# A nanobody against a bacterial ADP-ribosylglycohydrolase

The surface this nanobody covers on its target, a bacterial ADP-ribosylglycohydrolase, is made mostly of loops, with a little helix and strand alongside. The nanobody meets it with its three variable loops, CDR1 to CDR3, and with part of its framework.

The target sequence is: MPDHHILQNSQFCPVCSEEIAFQARYPRYVCMDCASIATDINGRKLLFYNVDASGGFLAFYADTNEIYDSHQCFINGLECRADEAKFGGIVIQVN

The starting nanobody is: QVQLQESGGGLVQPGGSLRLSCAASGSSISSYYVGWYRQPPGKQREWVATITTGGSTNYADSVKGRFAISRDNAKNTVYLQMNDLKPEDTAVYYCNALDKKANSWGQGTQVTVSS

This is the structural model for those sequences.
Amino acid sequence: MPDHHILQNSQFCPVCSEEIAFQARYPRYVCMDCASIATDINGRKLLFYNVDASGGFLAFYADTNEIYDSHQCFINGLECRADEAKFGGIVIQVN
Amino acid sequence: QVQLQESGGGLVQPGGSLRLSCAASGSSISSYYVGWYRQPPGKQREWVATITTGGSTNYADSVKGRFAISRDNAKNTVYLQMNDLKPEDTAVYYCNALDKKANSWGQGTQVTVSS
């Protein structure tokens, strides 16, 4: 008998272990609280948003509003990638 | 806004120990992710350790097993215990308090590891 796949109803934030909604597309996504504290490698806080209503990805340094020309960010020392989400918004996943 | 003041730095021989303190004022430290960063001479600032609001800790590979971060909410202070210090640990050490609204830094404390 093959073992049947169990449909997941939830998953866990890979940073803080908080139970979060299952998203098969983003198996390693971080919760909103963890996403809110993302930094560059030097500990400078980053903000992410879509370029416009049709999507796109932009990141800025929160303190200076300089463009951050990278998808790389860090949360609690874990290297992560920030991206445009499929249906709008921003998703951050642990690498 | 939280204000941070580091202390406890100094000159120490290789293999020695120091405990850094990061005293917070203006707000409770319990509400922040607190990190230690360091800036070695002539290099960019690098992450050392973090303690979350829930007390979970994480460390850079270069300090795992030698450094320990802890928080004492009653004293509104975060500590970095540094053991088995090496010349490569020489740097200015900065405390950082981060939440969804703010990213605050102390002025730094010098640690020099030299024979």

Residues are numbered sequentially along each chain, not by an antibody scheme. Every structure and effect described here is a computed prediction, plausible but untested by experiment. Each round makes one replacement in the parent sequence, meaning the best design so far, and is judged against it.

## The variable loops facing the target's Ile37 and Asn76

Would changing leucine 98 to asparagine, in CDR3, hurt how this binder sticks to the target? Yes, it is predicted to hurt badly. In the parent sequence, Leu98 rests against the target's Ile37 and Lys45, both of which offer hydrocarbon surface. Asparagine is polar and probably a poor partner for them, and the variant has no reliable modelled position on the target. Leucine stays.

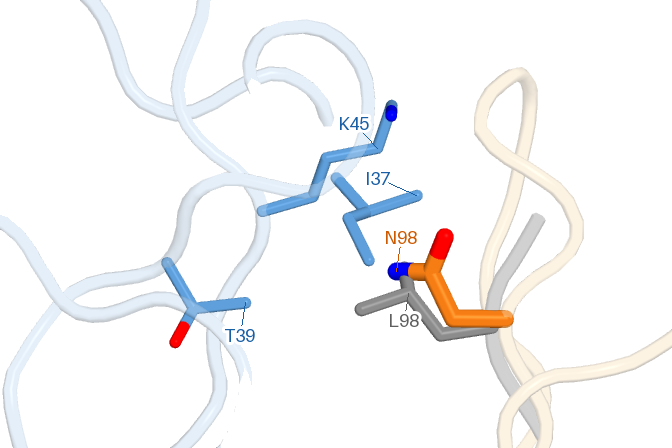
Leucine 98 to asparagine near the target's Ile37, Thr39 and Lys45, with the old side chain gray, the new one orange and target residues blue. Dashes in these pictures mark polar contacts in a single prediction; the text goes by what most predictions agree on, which may be fewer bonds.

Is threonine 52 to valine, in CDR2, an upgrade over the parent sequence? No, it is a steep downgrade in predicted binding. Thr52 only grazes the target's Asn76, yet with valine the complex no longer takes a dependable shape. So faint a contact explains little. Valine has a methyl where threonine has a hydroxyl, so perhaps that hydroxyl supports the loop or suits its polar surroundings.

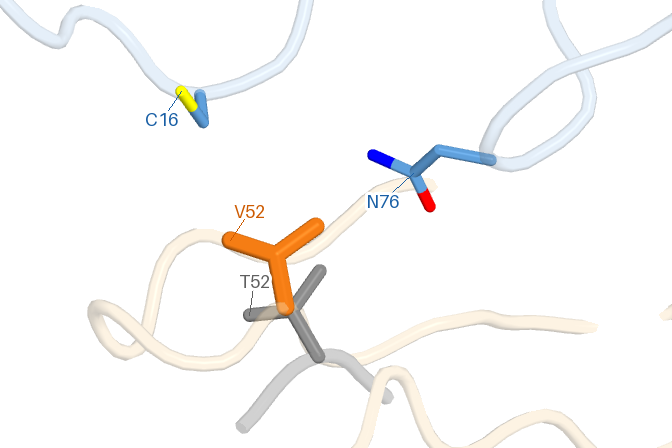
Threonine 52 to valine, with the target's Cys16 and Asn76.

What is the expected outcome of tyrosine 33 to phenylalanine, in CDR1? Probably diminished binding. Both rings lie against the target's Ile37, so the contacts do not account for the difference. Only the hydroxyl has gone, which suggests that this position values a polar group. The replacement is dropped.

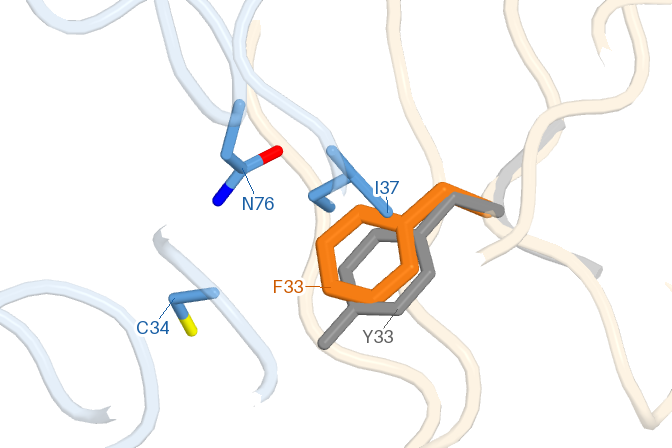
Tyrosine 33 to phenylalanine, with the target's Cys34, Ile37 and Asn76.

How is binding affected by aspartate 99 to tryptophan, in CDR3? Very negatively, the prediction says. Asp99 uses its backbone to hydrogen-bond with the target's Lys45. Tryptophan has the same backbone atoms, but no trustworthy complex emerges with it. One inference is that the aspartate side chain helps hold the loop in the shape this bond requires.

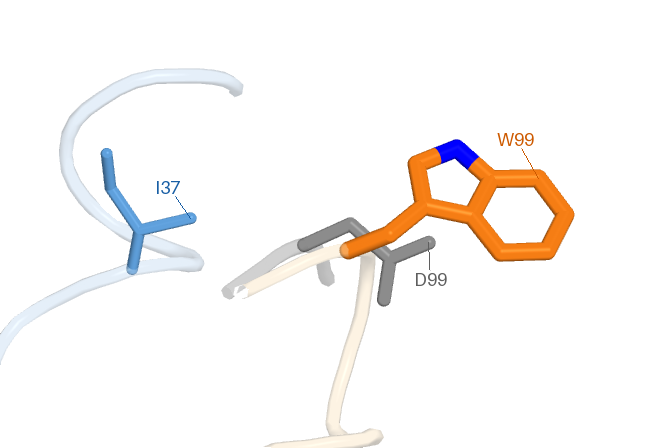
Aspartate 99 to tryptophan, with the target's Ile37.

What is your verdict on leucine 98 to glutamine: a help, a hindrance or neither? A major hindrance to predicted binding. Glutamine reaches further than asparagine, but it too brings an amide to where leucine meets the target's Ile37 and Lys45, and again the binder's placement becomes uncertain. Extra length does not seem to make up for polarity here, so the starting design remains the parent sequence.

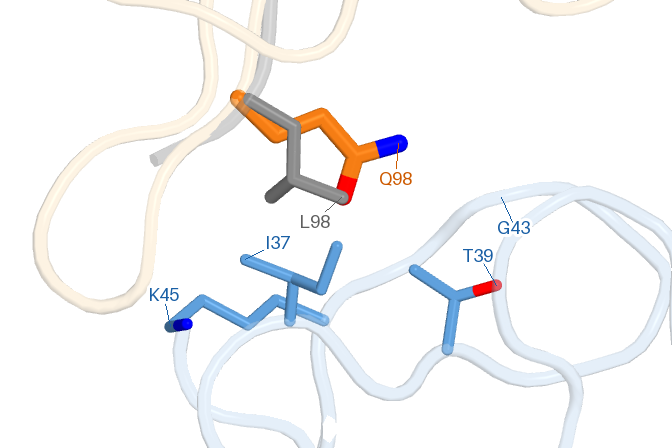
Leucine 98 to glutamine, with the target's Ile37, Thr39, Gly43 and Lys45.

Should we expect lysine 101 to tyrosine, in CDR3, to keep, gain or lose binding? It is predicted to gain. Neither side chain makes lasting contact with the target, so the interface offers no direct explanation. Exchanging a flexible, charged chain for an aromatic ring may steady the loop, though that is conjecture. Tyr101 joins the parent sequence.

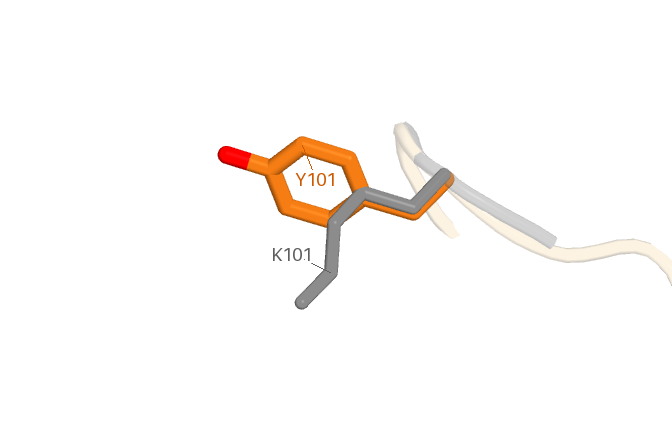
Lysine 101 to tyrosine, with no target residue near enough to be drawn.

## CDR2 and the target's Asn76 loop

Would asparagine 58 to aspartate weaken the binder's hold? Yes, severely, according to the prediction. The binder's Asn58 hydrogen-bonds to the backbone of the target's Asn76. Aspartate has almost the same shape, but it is charged and normally cannot donate a hydrogen bond. If asparagine is donating to a backbone carbonyl, that would explain why the variant finds no settled position.

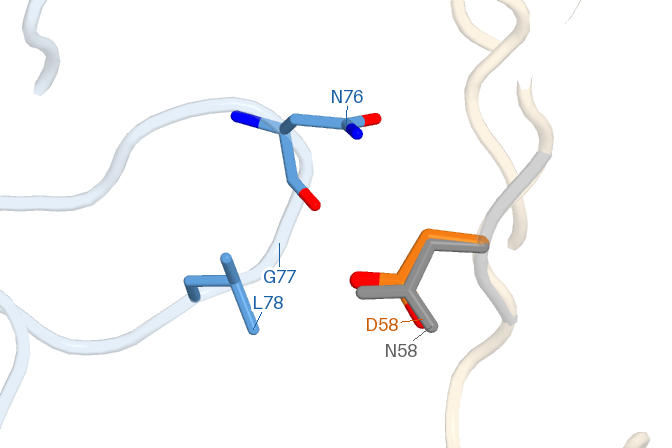
Asparagine 58 to aspartate, with the target's Asn76, Gly77 and Leu78.

Does asparagine 58 to tyrosine improve on the parent sequence? No, predicted binding falls a long way, and the modelled complex is unreliable. Tyrosine can donate a hydrogen bond, but its hydroxyl sits at the far end of a rigid ring, probably beyond the spot where asparagine meets the backbone of the target's Asn76. Both reach and chemistry appear to matter, and Asn58 is kept.

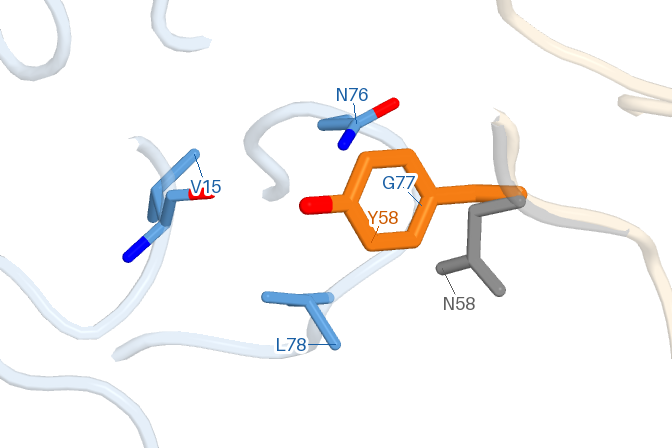
Asparagine 58 to tyrosine, with the target's Val15, Asn76, Gly77 and Leu78.

## CDR1 and CDR3 around the target's helix

What outcome should we expect from leucine 98 to valine? Probably much weaker binding. Valine is hydrophobic like leucine, but one carbon smaller, and it leaves the binder without a convincing fit. It may be too short to span the target's Ile37 and Lys45 as leucine does. Being nonpolar is apparently not enough, and the replacement is set aside.

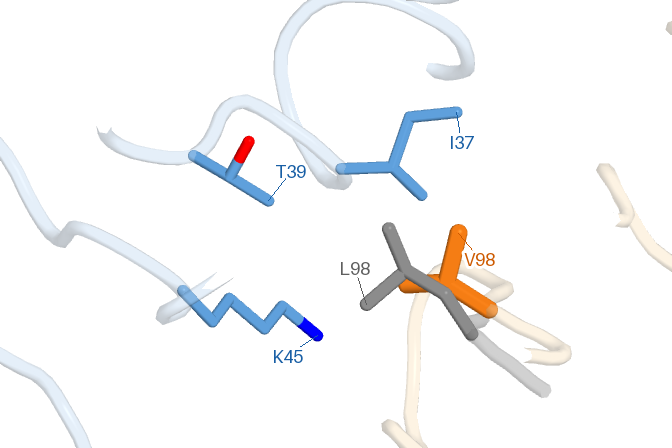
Leucine 98 to valine, with the target's Ile37, Thr39 and Lys45.

How does tyrosine 33 to serine affect binding? Positively, in the prediction. The binder gives up the ring's contact with the target's Ile37 and gains a hydrogen bond to the target's Asn76. Serine holds its hydroxyl close to the backbone, seemingly at a good distance for that partner, and the new bond appears to be worth more than the lost packing. Ser33 is carried forward with Tyr101.

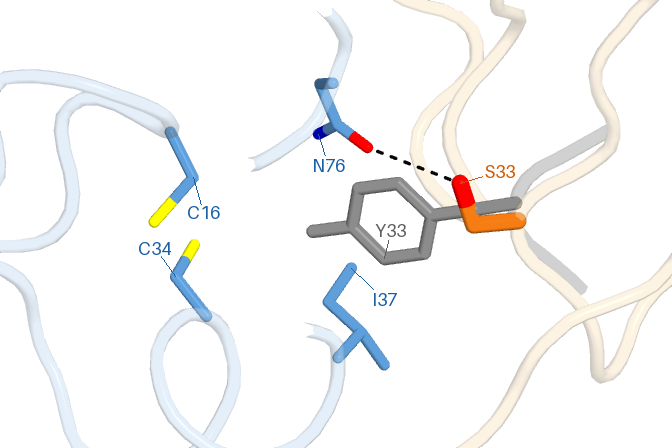
Tyrosine 33 to serine, with the target's Cys16, Cys34, Ile37 and Asn76.

Would you call aspartate 99 to glycine a help, a hindrance or neither? It is predicted to be a serious hindrance. Glycine could in principle keep the backbone hydrogen bond to the target's Lys45, yet no dependable arrangement is found. Since removing the side chain fails as enlarging it did, crowding cannot be the whole story. Glycine may leave the loop too loose.

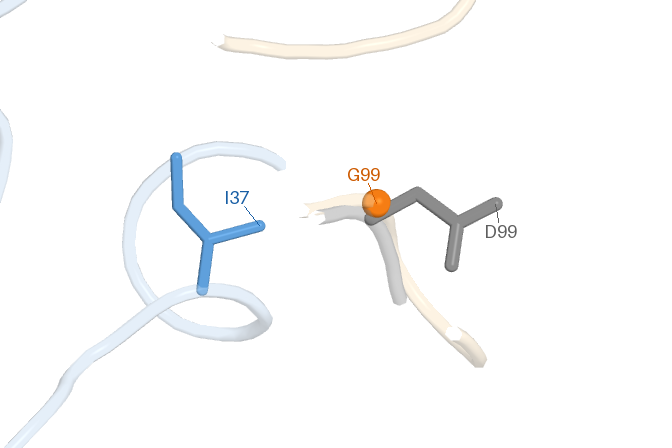
Aspartate 99 to glycine, with the target's Ile37.

Is the serine 33 to glycine variant expected to keep, gain or lose binding? It is likely to lose a great deal. Without a side chain, the position cannot make serine's hydrogen bond to the target's Asn76, and the binder's placement is left in doubt. This suggests that serine contributes more than simply clearing away a bulky ring.

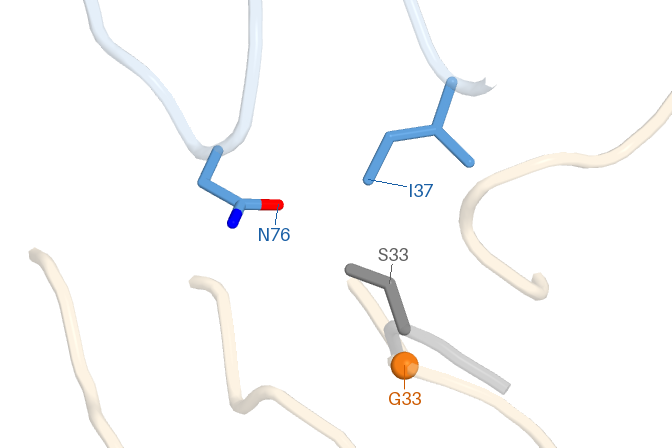
Serine 33 to glycine, with the target's Ile37 and Asn76.

Would aspartate 99 to serine harm binding? Yes, the predicted harm is large. Serine is small and polar, but it does not yield a credible complex in which to look for the backbone bond to the target's Lys45. The aspartate's charge or particular geometry may be what organizes CDR3, although its contacts with the target do not show how. Asp99 stays.

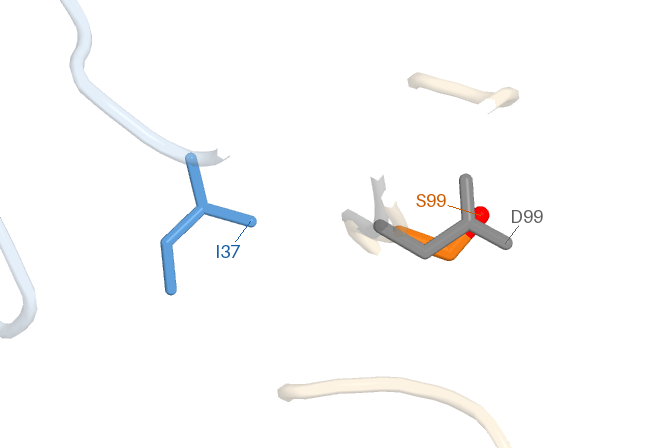
Aspartate 99 to serine, with the target's Ile37.

Is serine 33 to aspartate a step up from the parent sequence? No, it is a long step down in predicted binding, with no well-defined complex. Serine's neutral hydroxyl bonds to the target's Asn76. Aspartate could accept a hydrogen bond too, but it brings more bulk and a negative charge close to the target's hydrophobic Ile37, where shedding water is probably costly. Serine is retained.

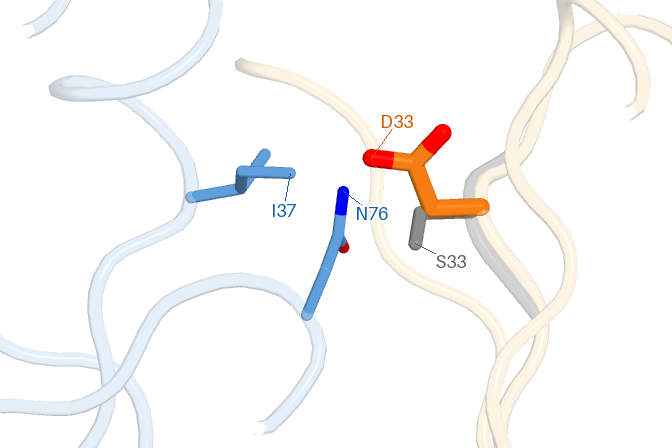
Serine 33 to aspartate, with the target's Ile37 and Asn76.

## CDR3 along the target's Ser36, Ile37 and Lys45

What is the expected result of lysine 100 to glycine? Probably a sharp loss of binding. In the parent sequence, the binder's Lys100 leans on the target's Ser36 while its backbone hydrogen-bonds to the target's Lys45. Glycine removes the side chain and frees the backbone, and either change could be why the binder no longer settles into place. Lysine remains.

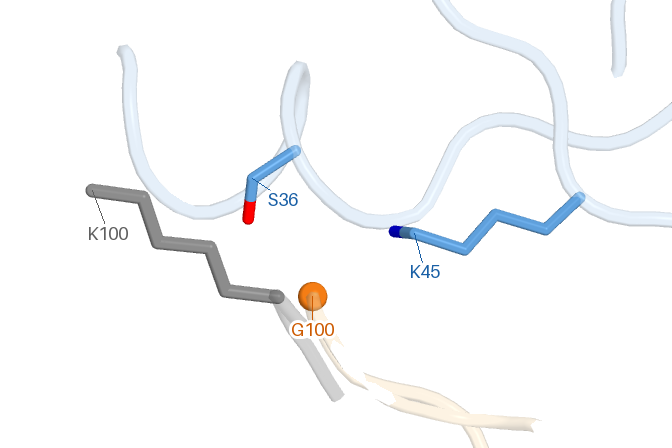
Lysine 100 to glycine, with the target's Ser36 and Lys45.

How is binding affected by leucine 98 to isoleucine? Positively, by the prediction. Isoleucine touches the same target residues, Ile37 and Lys45, so no new partner explains the gain. It has leucine's size and hydrophobicity but branches nearer the backbone, which may give a closer fit or a steadier loop. Valine shares that branching, so the extra carbon seems necessary too. Ile98 enters the parent sequence.

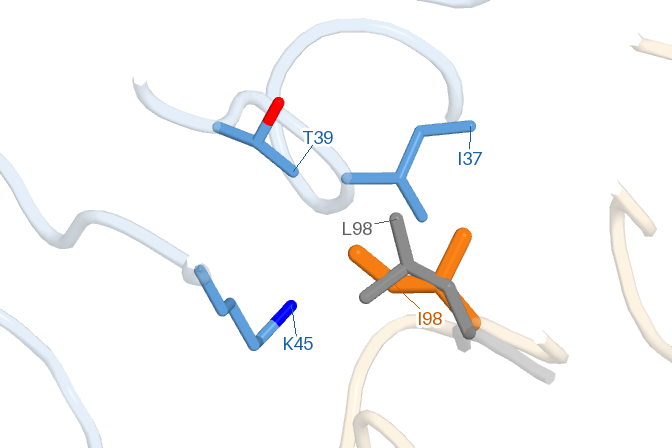
Leucine 98 to isoleucine, with the target's Ile37, Thr39 and Lys45.

And your verdict on isoleucine 98 to tryptophan: help, hindrance or neither? A substantial hindrance to predicted binding. Tryptophan offers plenty of hydrophobic surface, but its broad, flat rings probably cannot fit where isoleucine nestles against the target's Ile37 and Lys45. The resulting complex cannot be modelled with confidence, and isoleucine stays.

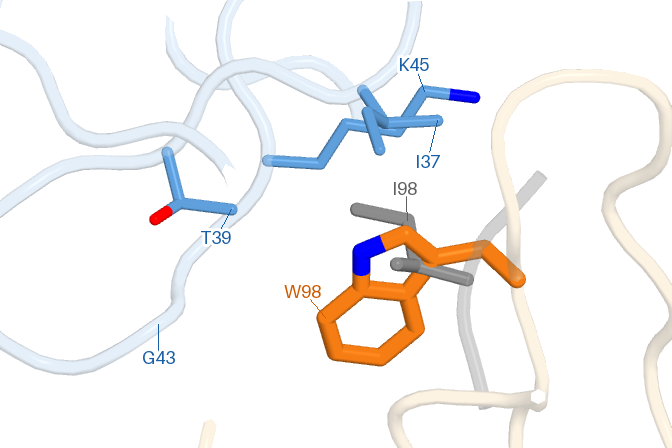
Isoleucine 98 to tryptophan, with the target's Ile37, Thr39, Gly43 and Lys45.

## What this target wants from a binder

The best design combines tyrosine 33 to serine, leucine 98 to isoleucine and lysine 101 to tyrosine. Its interface is modelled with confidence, and its predicted binding is far better than that of the starting nanobody.

Its sequence is: QVQLQESGGGLVQPGGSLRLSCAASGSSISSYSVGWYRQPPGKQREWVATITTGGSTNYADSVKGRFAISRDNAKNTVYLQMNDLKPEDTAVYYCNAIDKYANSWGQGTQVTVSS

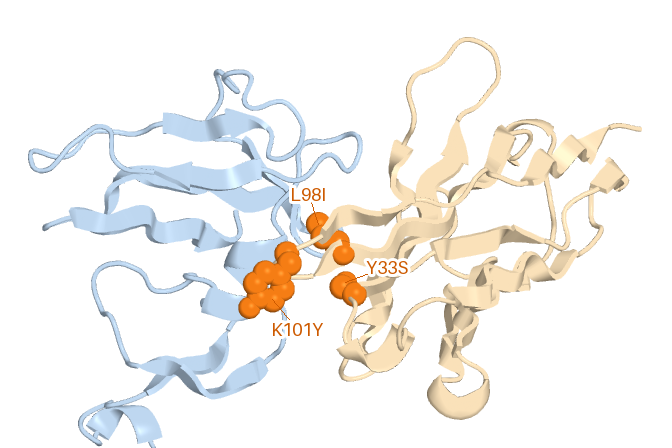
The whole final complex, with the target pale blue, the binder pale orange and the side chains that differ from the start as orange spheres.

Against the target's Ile37 and Lys45, the predictions favor a medium-sized aliphatic side chain at binder position 98: isoleucine first, then leucine. Beside it, they favor keeping Asp99 and Lys100, whose backbones bond to the target's Lys45. Tyrosine is preferred to lysine at binder position 101, for reasons the contacts leave open.

Around the target's Asn76, they favor compact, neutral, polar side chains. The binder's Ser33 and Asn58 supply hydrogen bonds, and Thr52 is worth keeping despite its light touch.

The binder's Tyr37, Arg45, Asn103 and Trp105 also meet the target's Asn42 and Gly43 loop, while its Trp47 and Thr50 lie against the Asn76 loop. None of these was varied, so their preferences are unknown.

In the binder, the predictions argue against polar, undersized or oversized residues at 98, aspartate at 33 or 58, phenylalanine at 33, valine at 52, tyrosine at 58, tryptophan or serine at 99, and glycine at 33, 99 or 100. Even a residue that bonds to the target only through its backbone may need its side chain.